# Shaping a minibinder against arsenate reductase

The surface covered by this 66-residue helical minibinder is a stretch of loop on bacterial arsenate reductase, presenting hydrophobic side chains, exposed backbone and a few charges.

Target sequence: MNKKKVAFICVHNSCRSQIAEALGKHLASDIFESYSAGTETKSQINQDAVRIMKEIYGIDMEANGQYSKLIADIPDVDIAISMGCNVGCPFIGRAFDDNWGLDDPTGKSDDDFKTVIQRIEENIIELKKRLSENK

Starting binder: GEKSAMELLMDLIEAVEGASLKEGVRLYARFMAELKRRGYSPEALFMFYEMLQAALAEIQEERRRR

Modelled complex:
Amino acid sequence: MNKKKVAFICVHNSCRSQIAEALGKHLASDIFESYSAGTETKSQINQDAVRIMKEIYGIDMEANGQYSKLIADIPDVDIAISMGCNVGCPFIGRAFDDNWGLDDPTGKSDDDFKTVIQRIEENIIELKKRLSENK
Amino acid sequence: GEKSAMELLMDLIEAVEGASLKEGVRLYARFMAELKRRGYSPEALFMFYEMLQAALAEIQEERRRR
């Protein structure tokens, strides 16, 4: 059975989509493969996200090889999910299959990061459940 | 006269449906550049983006049901 490939997309691939990739790999790698990308890149992943993911989940996103990359840098995926849509939402050559509508916590409090991370975790669990039922 | 923004959007939807992902991204960039040249506001550009997304999502959903 071929696992579904899932891509999590935001503009810079530095915060929300990286968290989603990490949580997908941590919670759902038995059901789907997780990737992330952006339409633009940053030289590094959001460092508050890196710190908080270590604190809450013991996940070291940088040690796991995660980095900000373009859509062209990941494989073709079965499912593409937008982290949220503002003016200038990215276009990846096809429609997104879902939009999680997450606030961007960049530059905000640790509580704002934790809220977004919790929402991503809930969405990953729901996605895993849905894809498990479809085999 | 030149094509309306809605006619350009309809052409884009049709062209992207048959294109590779990379070509679709290029076609989209040309479309948005043309609308910017015509003076559309960022809010209007977002509206056209949403129309494109919705149309392609409907097409992709219909293909999965075949």

All structures and binding effects here come from computation, not experiment. Each variant is built on the baseline, the best design so far, and compared with it. Every change is to the binder.

## Q60E

Problem: Is the Q60E variant a better binder than the starting design?

Solution: No, it is predicted to be poorer. On helix 3, Q60 rests against target A95 and hydrogen-bonds to its backbone. The variant cannot be placed reliably; glutamate may suffer from lacking glutamine's hydrogen-bond donor.

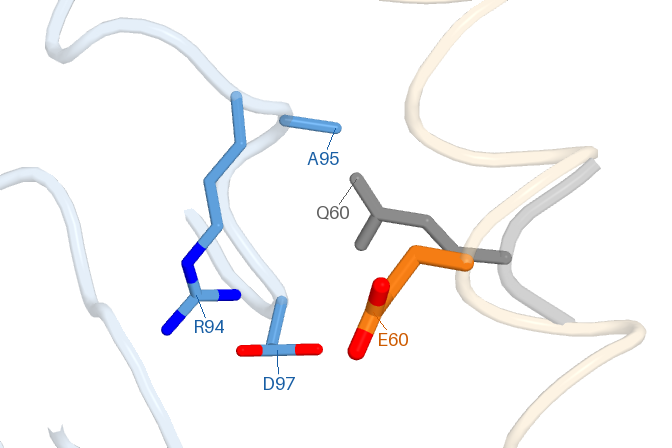
Q60E, with the old side chain gray, the new one orange, and target R94, A95 and D97 blue. In every panel, a dashed line is a polar contact in that particular model; the text counts only contacts that most of the models share.

## F46H

Problem: Would F46H tighten or loosen the grip on the target?

Solution: It should tighten it greatly, and H46 enters the baseline. F46, on helix 3, lies against target C85 and C89. Histidine instead meets target N86 and hydrogen-bonds to its backbone, suggesting that a polar ring suits this loop edge.

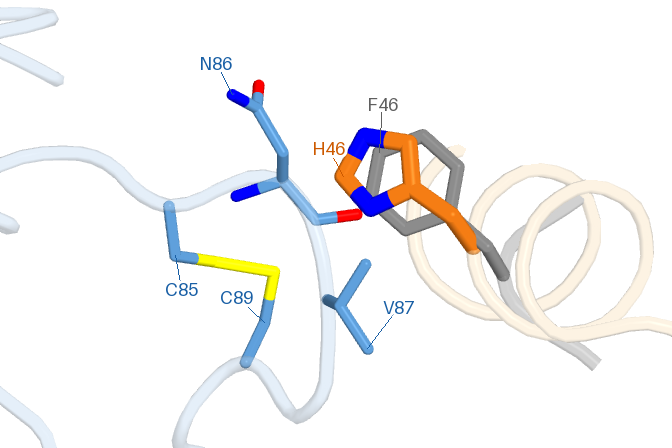
F46H beside target C85, N86, V87 and C89.

## L56R

Problem: If we introduce L56R, should we expect the binder to improve?

Solution: No, expect a steep decline. L56, on helix 3, nestles against target F91, R94 and A95. Arginine yields no trustworthy placement, perhaps because it brings positive charge into a hydrophobic contact beside R94.

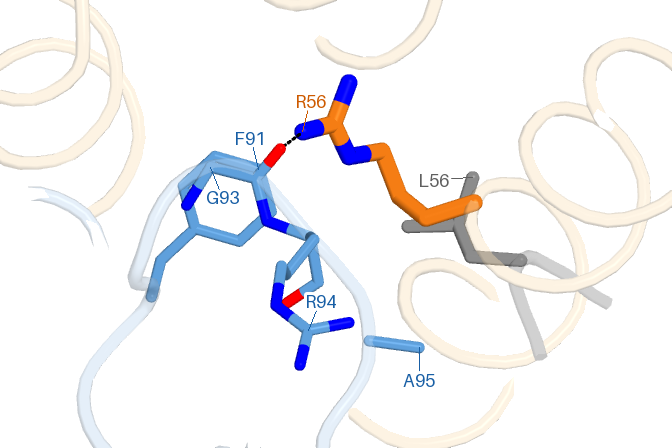
L56R among target F91, G93, R94 and A95.

## L52Y

Problem: Does L52Y reduce how well the binder holds on?

Solution: Yes, the predicted hold is much reduced. L52 contacts target F91 from helix 3. With tyrosine the binding geometry is uncertain; its larger ring may not fit.

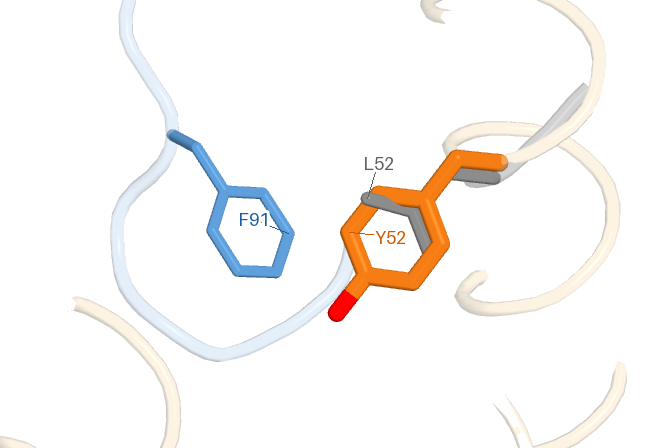
L52Y laid onto the earlier pose, with target F91.

## H46Q

Problem: Would H46Q hurt how this binder sticks?

Solution: Yes, it is predicted to hurt badly. Histidine's bond to the target's N86 backbone disappears, and glutamine only grazes target C85 and C89. Polarity alone is apparently not enough.

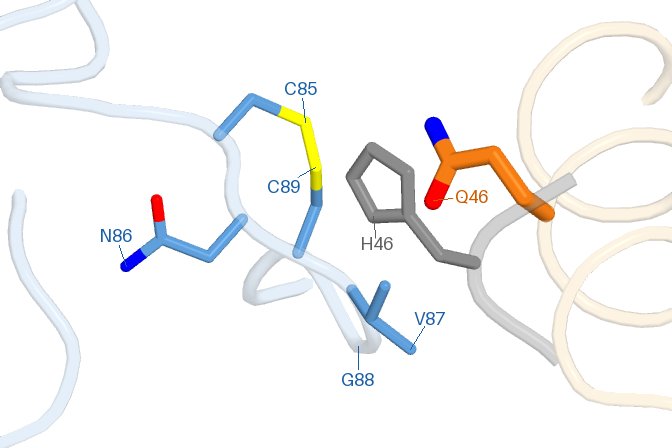
H46Q alongside target residues C85 through C89.

## Q60F

Problem: How would you characterise the effect of Q60F on binding?

Solution: Strongly unfavourable, by prediction. Phenylalanine cannot reproduce Q60's hydrogen bond to the target's A95 backbone, which may be why no dependable arrangement emerges.

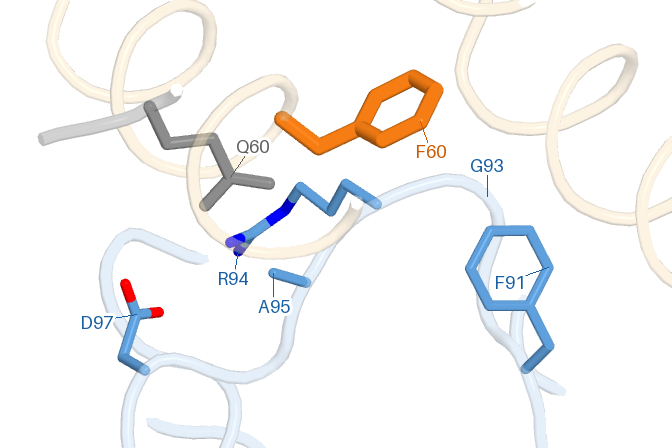
Q60F laid onto the earlier pose, near target R94, A95 and D97.

## H46Y

Problem: Does H46Y make a better binder than the baseline?

Solution: No, a far poorer one is expected. Tyrosine sits against target C85 and C89, as phenylalanine does, and gives up the N86 backbone bond. Histidine's advantage probably lies in exactly where its ring places a nitrogen.

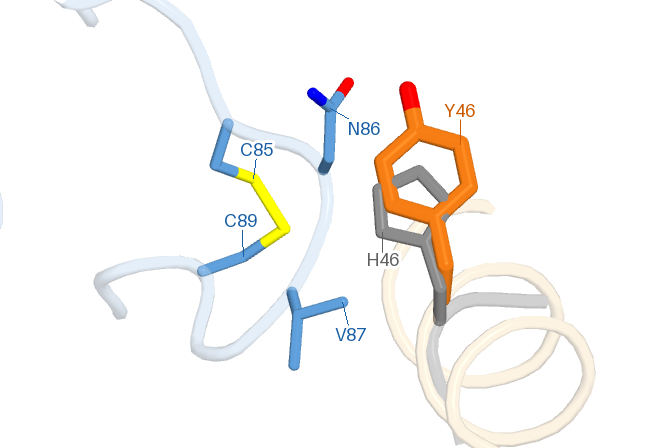
H46Y with target C85, N86, V87 and C89.

## H46Y/Y49L

Problem: Would H46Y/Y49L tighten the grip or loosen it?

Solution: It should loosen it considerably. In the baseline, H46 bonds to the target backbone at N86, while Y49, also on helix 3, bonds to it at P90 and touches target C89. The variant's position is unresolved, and since H46Y is costly alone, leucine's share is unclear.

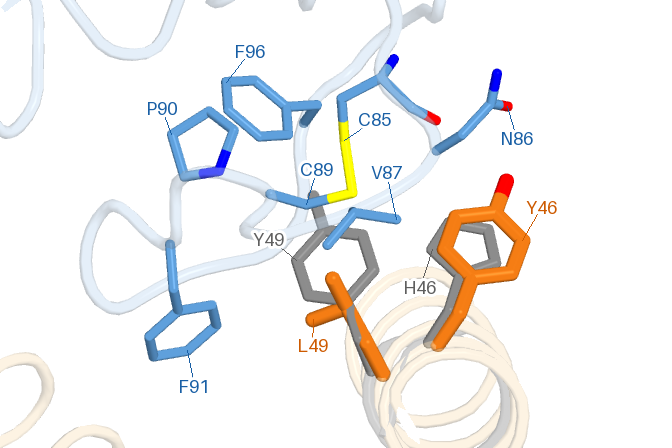
H46Y/Y49L laid onto the earlier pose, near target N86, C89, P90 and F91.

## Y49I

Problem: Should we expect an improvement from Y49I?

Solution: No, expect binding to fall sharply. The complex has no convincing geometry. Isoleucine lacks both the ring and the hydroxyl of tyrosine, so weaker packing against target C89 and loss of the P90 backbone bond are plausible causes.

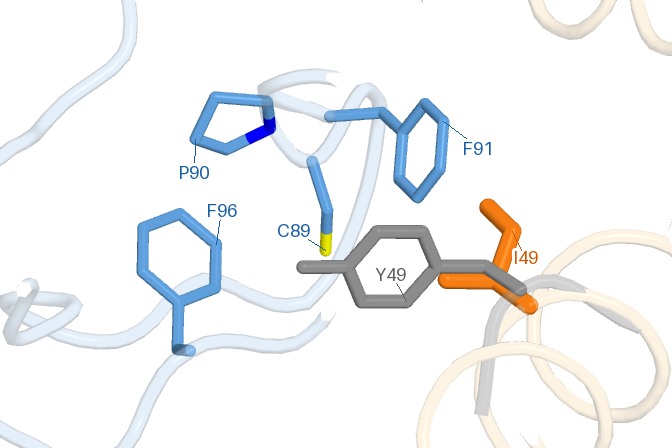
Y49I laid onto the earlier pose, with target C89, P90, F91 and F96.

## L52E

Problem: Does L52E weaken the binder's hold?

Solution: Yes, the computed hold is far weaker. Glutamate puts a charge where leucine meets target F91, and the placement becomes unreliable. Together with L52Y, this suggests a need for a modestly sized, nonpolar side chain.

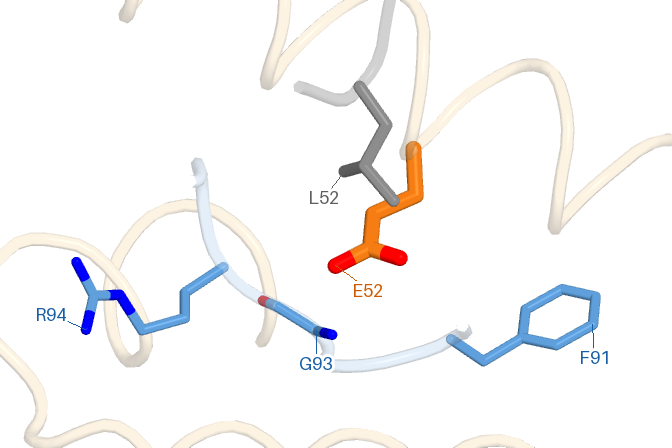
L52E near target F91, G93 and R94.

## V25N/Y49N

Problem: Would V25N/Y49N harm attachment to the target?

Solution: Yes, it is predicted to do harm. On helix 2, N25 keeps valine's contact with target I92, adds a bond to its backbone and reaches target I71. N49, however, abandons target C89 and P90 and merely brushes F91.

The binder shifts: its S20 and L21 backbone now hydrogen-bond to target D76, but H46 and Q60 lose their bonds to the target backbone, and L56 leaves target R94. The gains seem not to repay the losses, though neither change is isolated.

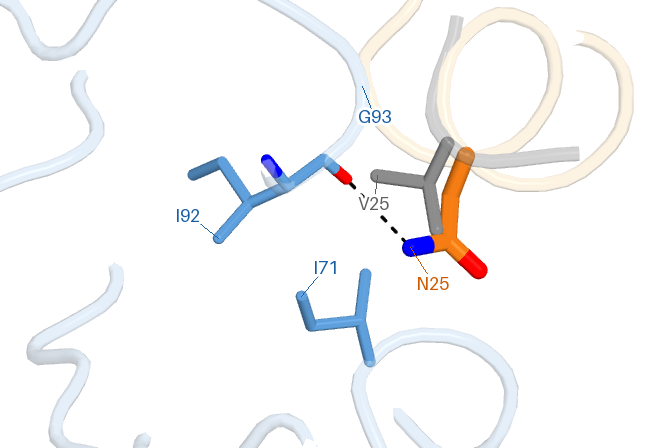
V25N with target I71, I92 and G93, the old binder laid onto the new pose.

## L21R/Y49W

Problem: What effect does L21R/Y49W have on binding?

Solution: A favourable one: predicted binding improves, and both changes join the baseline. On helix 2, L21 lies against target G93 and R94, whereas R21 forms a salt bridge with target D76 and bonds to the I74 backbone. W49 preserves tyrosine's contact with target C89 and its P90 backbone bond, while the broader ring also reaches F96. Either change, or both, could account for the gain.

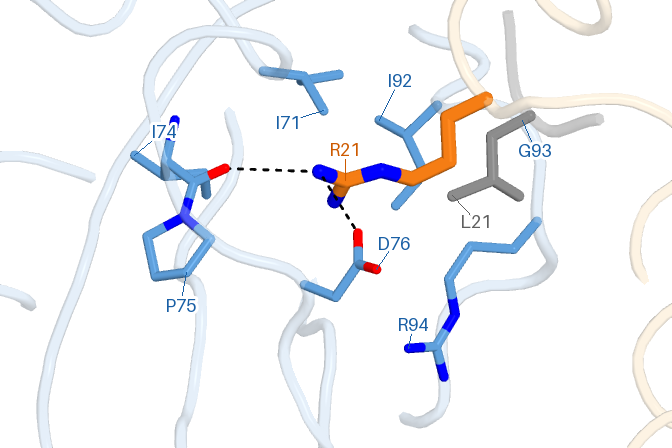
L21R near target I74, D76, G93 and R94.

## Q53N/L56Y

Problem: If we make Q53N/L56Y, is improvement likely?

Solution: No, a large decline is expected. Q53, on helix 3, hydrogen-bonds to the target's F96 backbone, and L56 fits against target F91, R94 and A95. Without a reliable structure for the variant, we can only suspect that asparagine falls short or tyrosine crowds the loop.

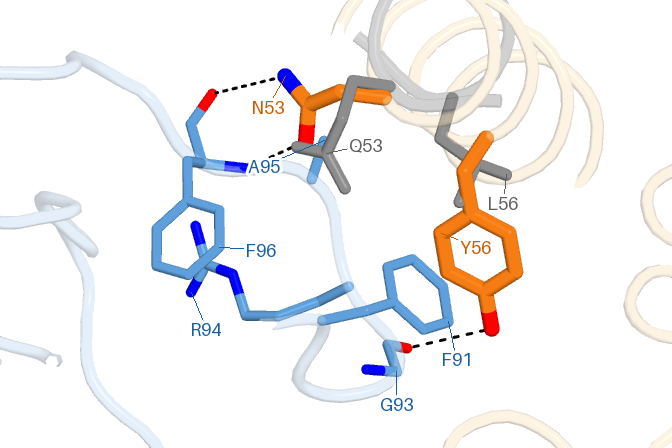
Q53N/L56Y beside target F91, R94, A95 and F96.

## G24W/Q60Y

Problem: Is the hold on the target reduced by G24W/Q60Y?

Solution: Yes, the modelled hold drops severely. G24, on helix 2, makes only glancing contact with target F91, and Q60 bonds to the target's A95 backbone. How the variant sits is uncertain. Tryptophan may lack room, or tyrosine may forfeit that bond.

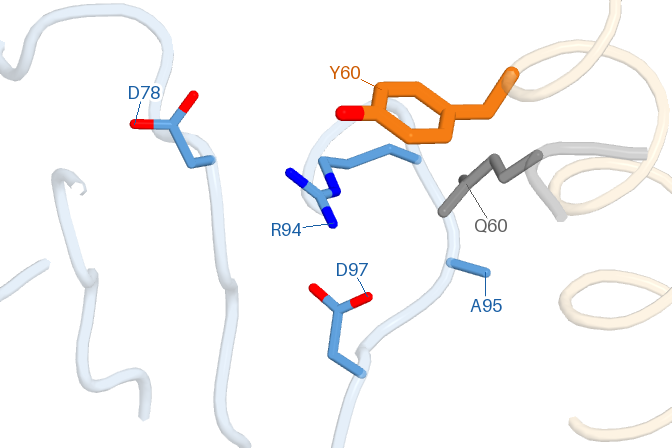
Q60Y with target D78, R94, A95 and D97.

## W49L

Problem: Would W49L hurt the binder's ability to stick?

Solution: Yes, it is predicted to hurt a great deal. Leucine cannot supply tryptophan's bond to the target's P90 backbone and offers less surface to target C89 and F96. No clear binding mode emerges, plausibly for those reasons.

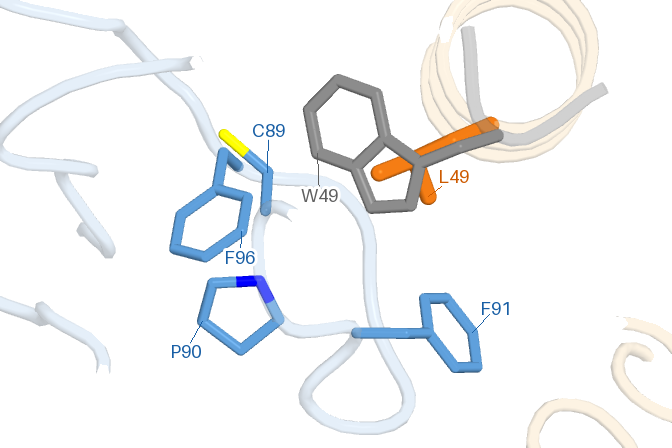
W49L among target C89, P90, F91 and F96.

## E17A

Problem: How would you describe the effect of E17A on binding?

Solution: Favourable: computed binding improves, and A17 is kept. Neither glutamate nor alanine at this helix 1 position touches the target consistently. Elsewhere, binder R21 gains contact with target G93, but the contacts do not clearly explain the improvement.

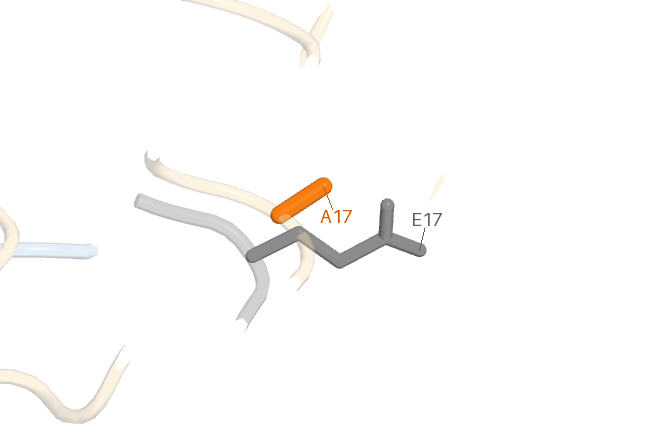
E17A, with no target residue close enough to be drawn.

## The resulting design

The best design is E17A/L21R/F46H/Y49W, predicted to bind far better than the start, with a confidently modelled interface.

Final binder: GEKSAMELLMDLIEAVAGASRKEGVRLYARFMAELKRRGYSPEALHMFWEMLQAALAEIQEERRRR

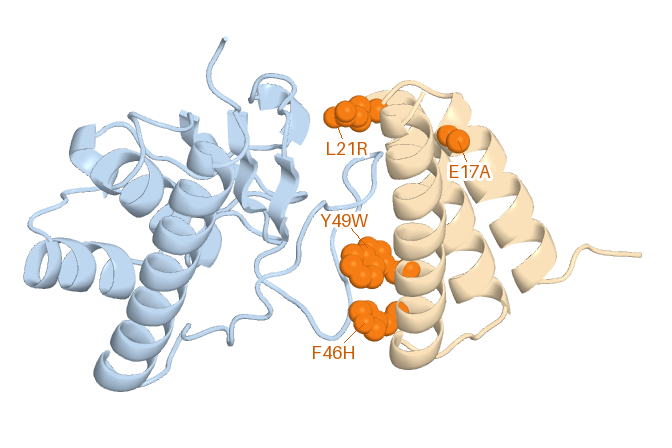
The final complex, with the target pale blue, the binder pale orange, and side chains that differ from the start as orange spheres.

## What does this target want?

The predictions favour a hydrophobic core, with binder V16, Y28, L52 and L56 around target F91, and binder V25 against target I92. Leucine is preferred at 52 and 56 over the charged and aromatic replacements tried.

Around that core, they favour side chains that hydrogen-bond to the target's loop backbone: binder H46 to N86, W49 to P90, Q53 to F96 and Q60 to A95. Position 49 appears to need an aromatic donor, tryptophan or tyrosine.

The role of charge is less certain. Binder R64 pairs with target D97, but also lies near the like-charged R94. Binder R21 is never tested alone, and in the final model it lies against target G93 and R94 rather than pairing with D76. Alanine is preferred to glutamate at binder position 17, for unclear reasons.

Above all, the predictions favour keeping charge and extra bulk away from target F91, and avoiding changes that sacrifice the hydrogen bonds to the loop backbone.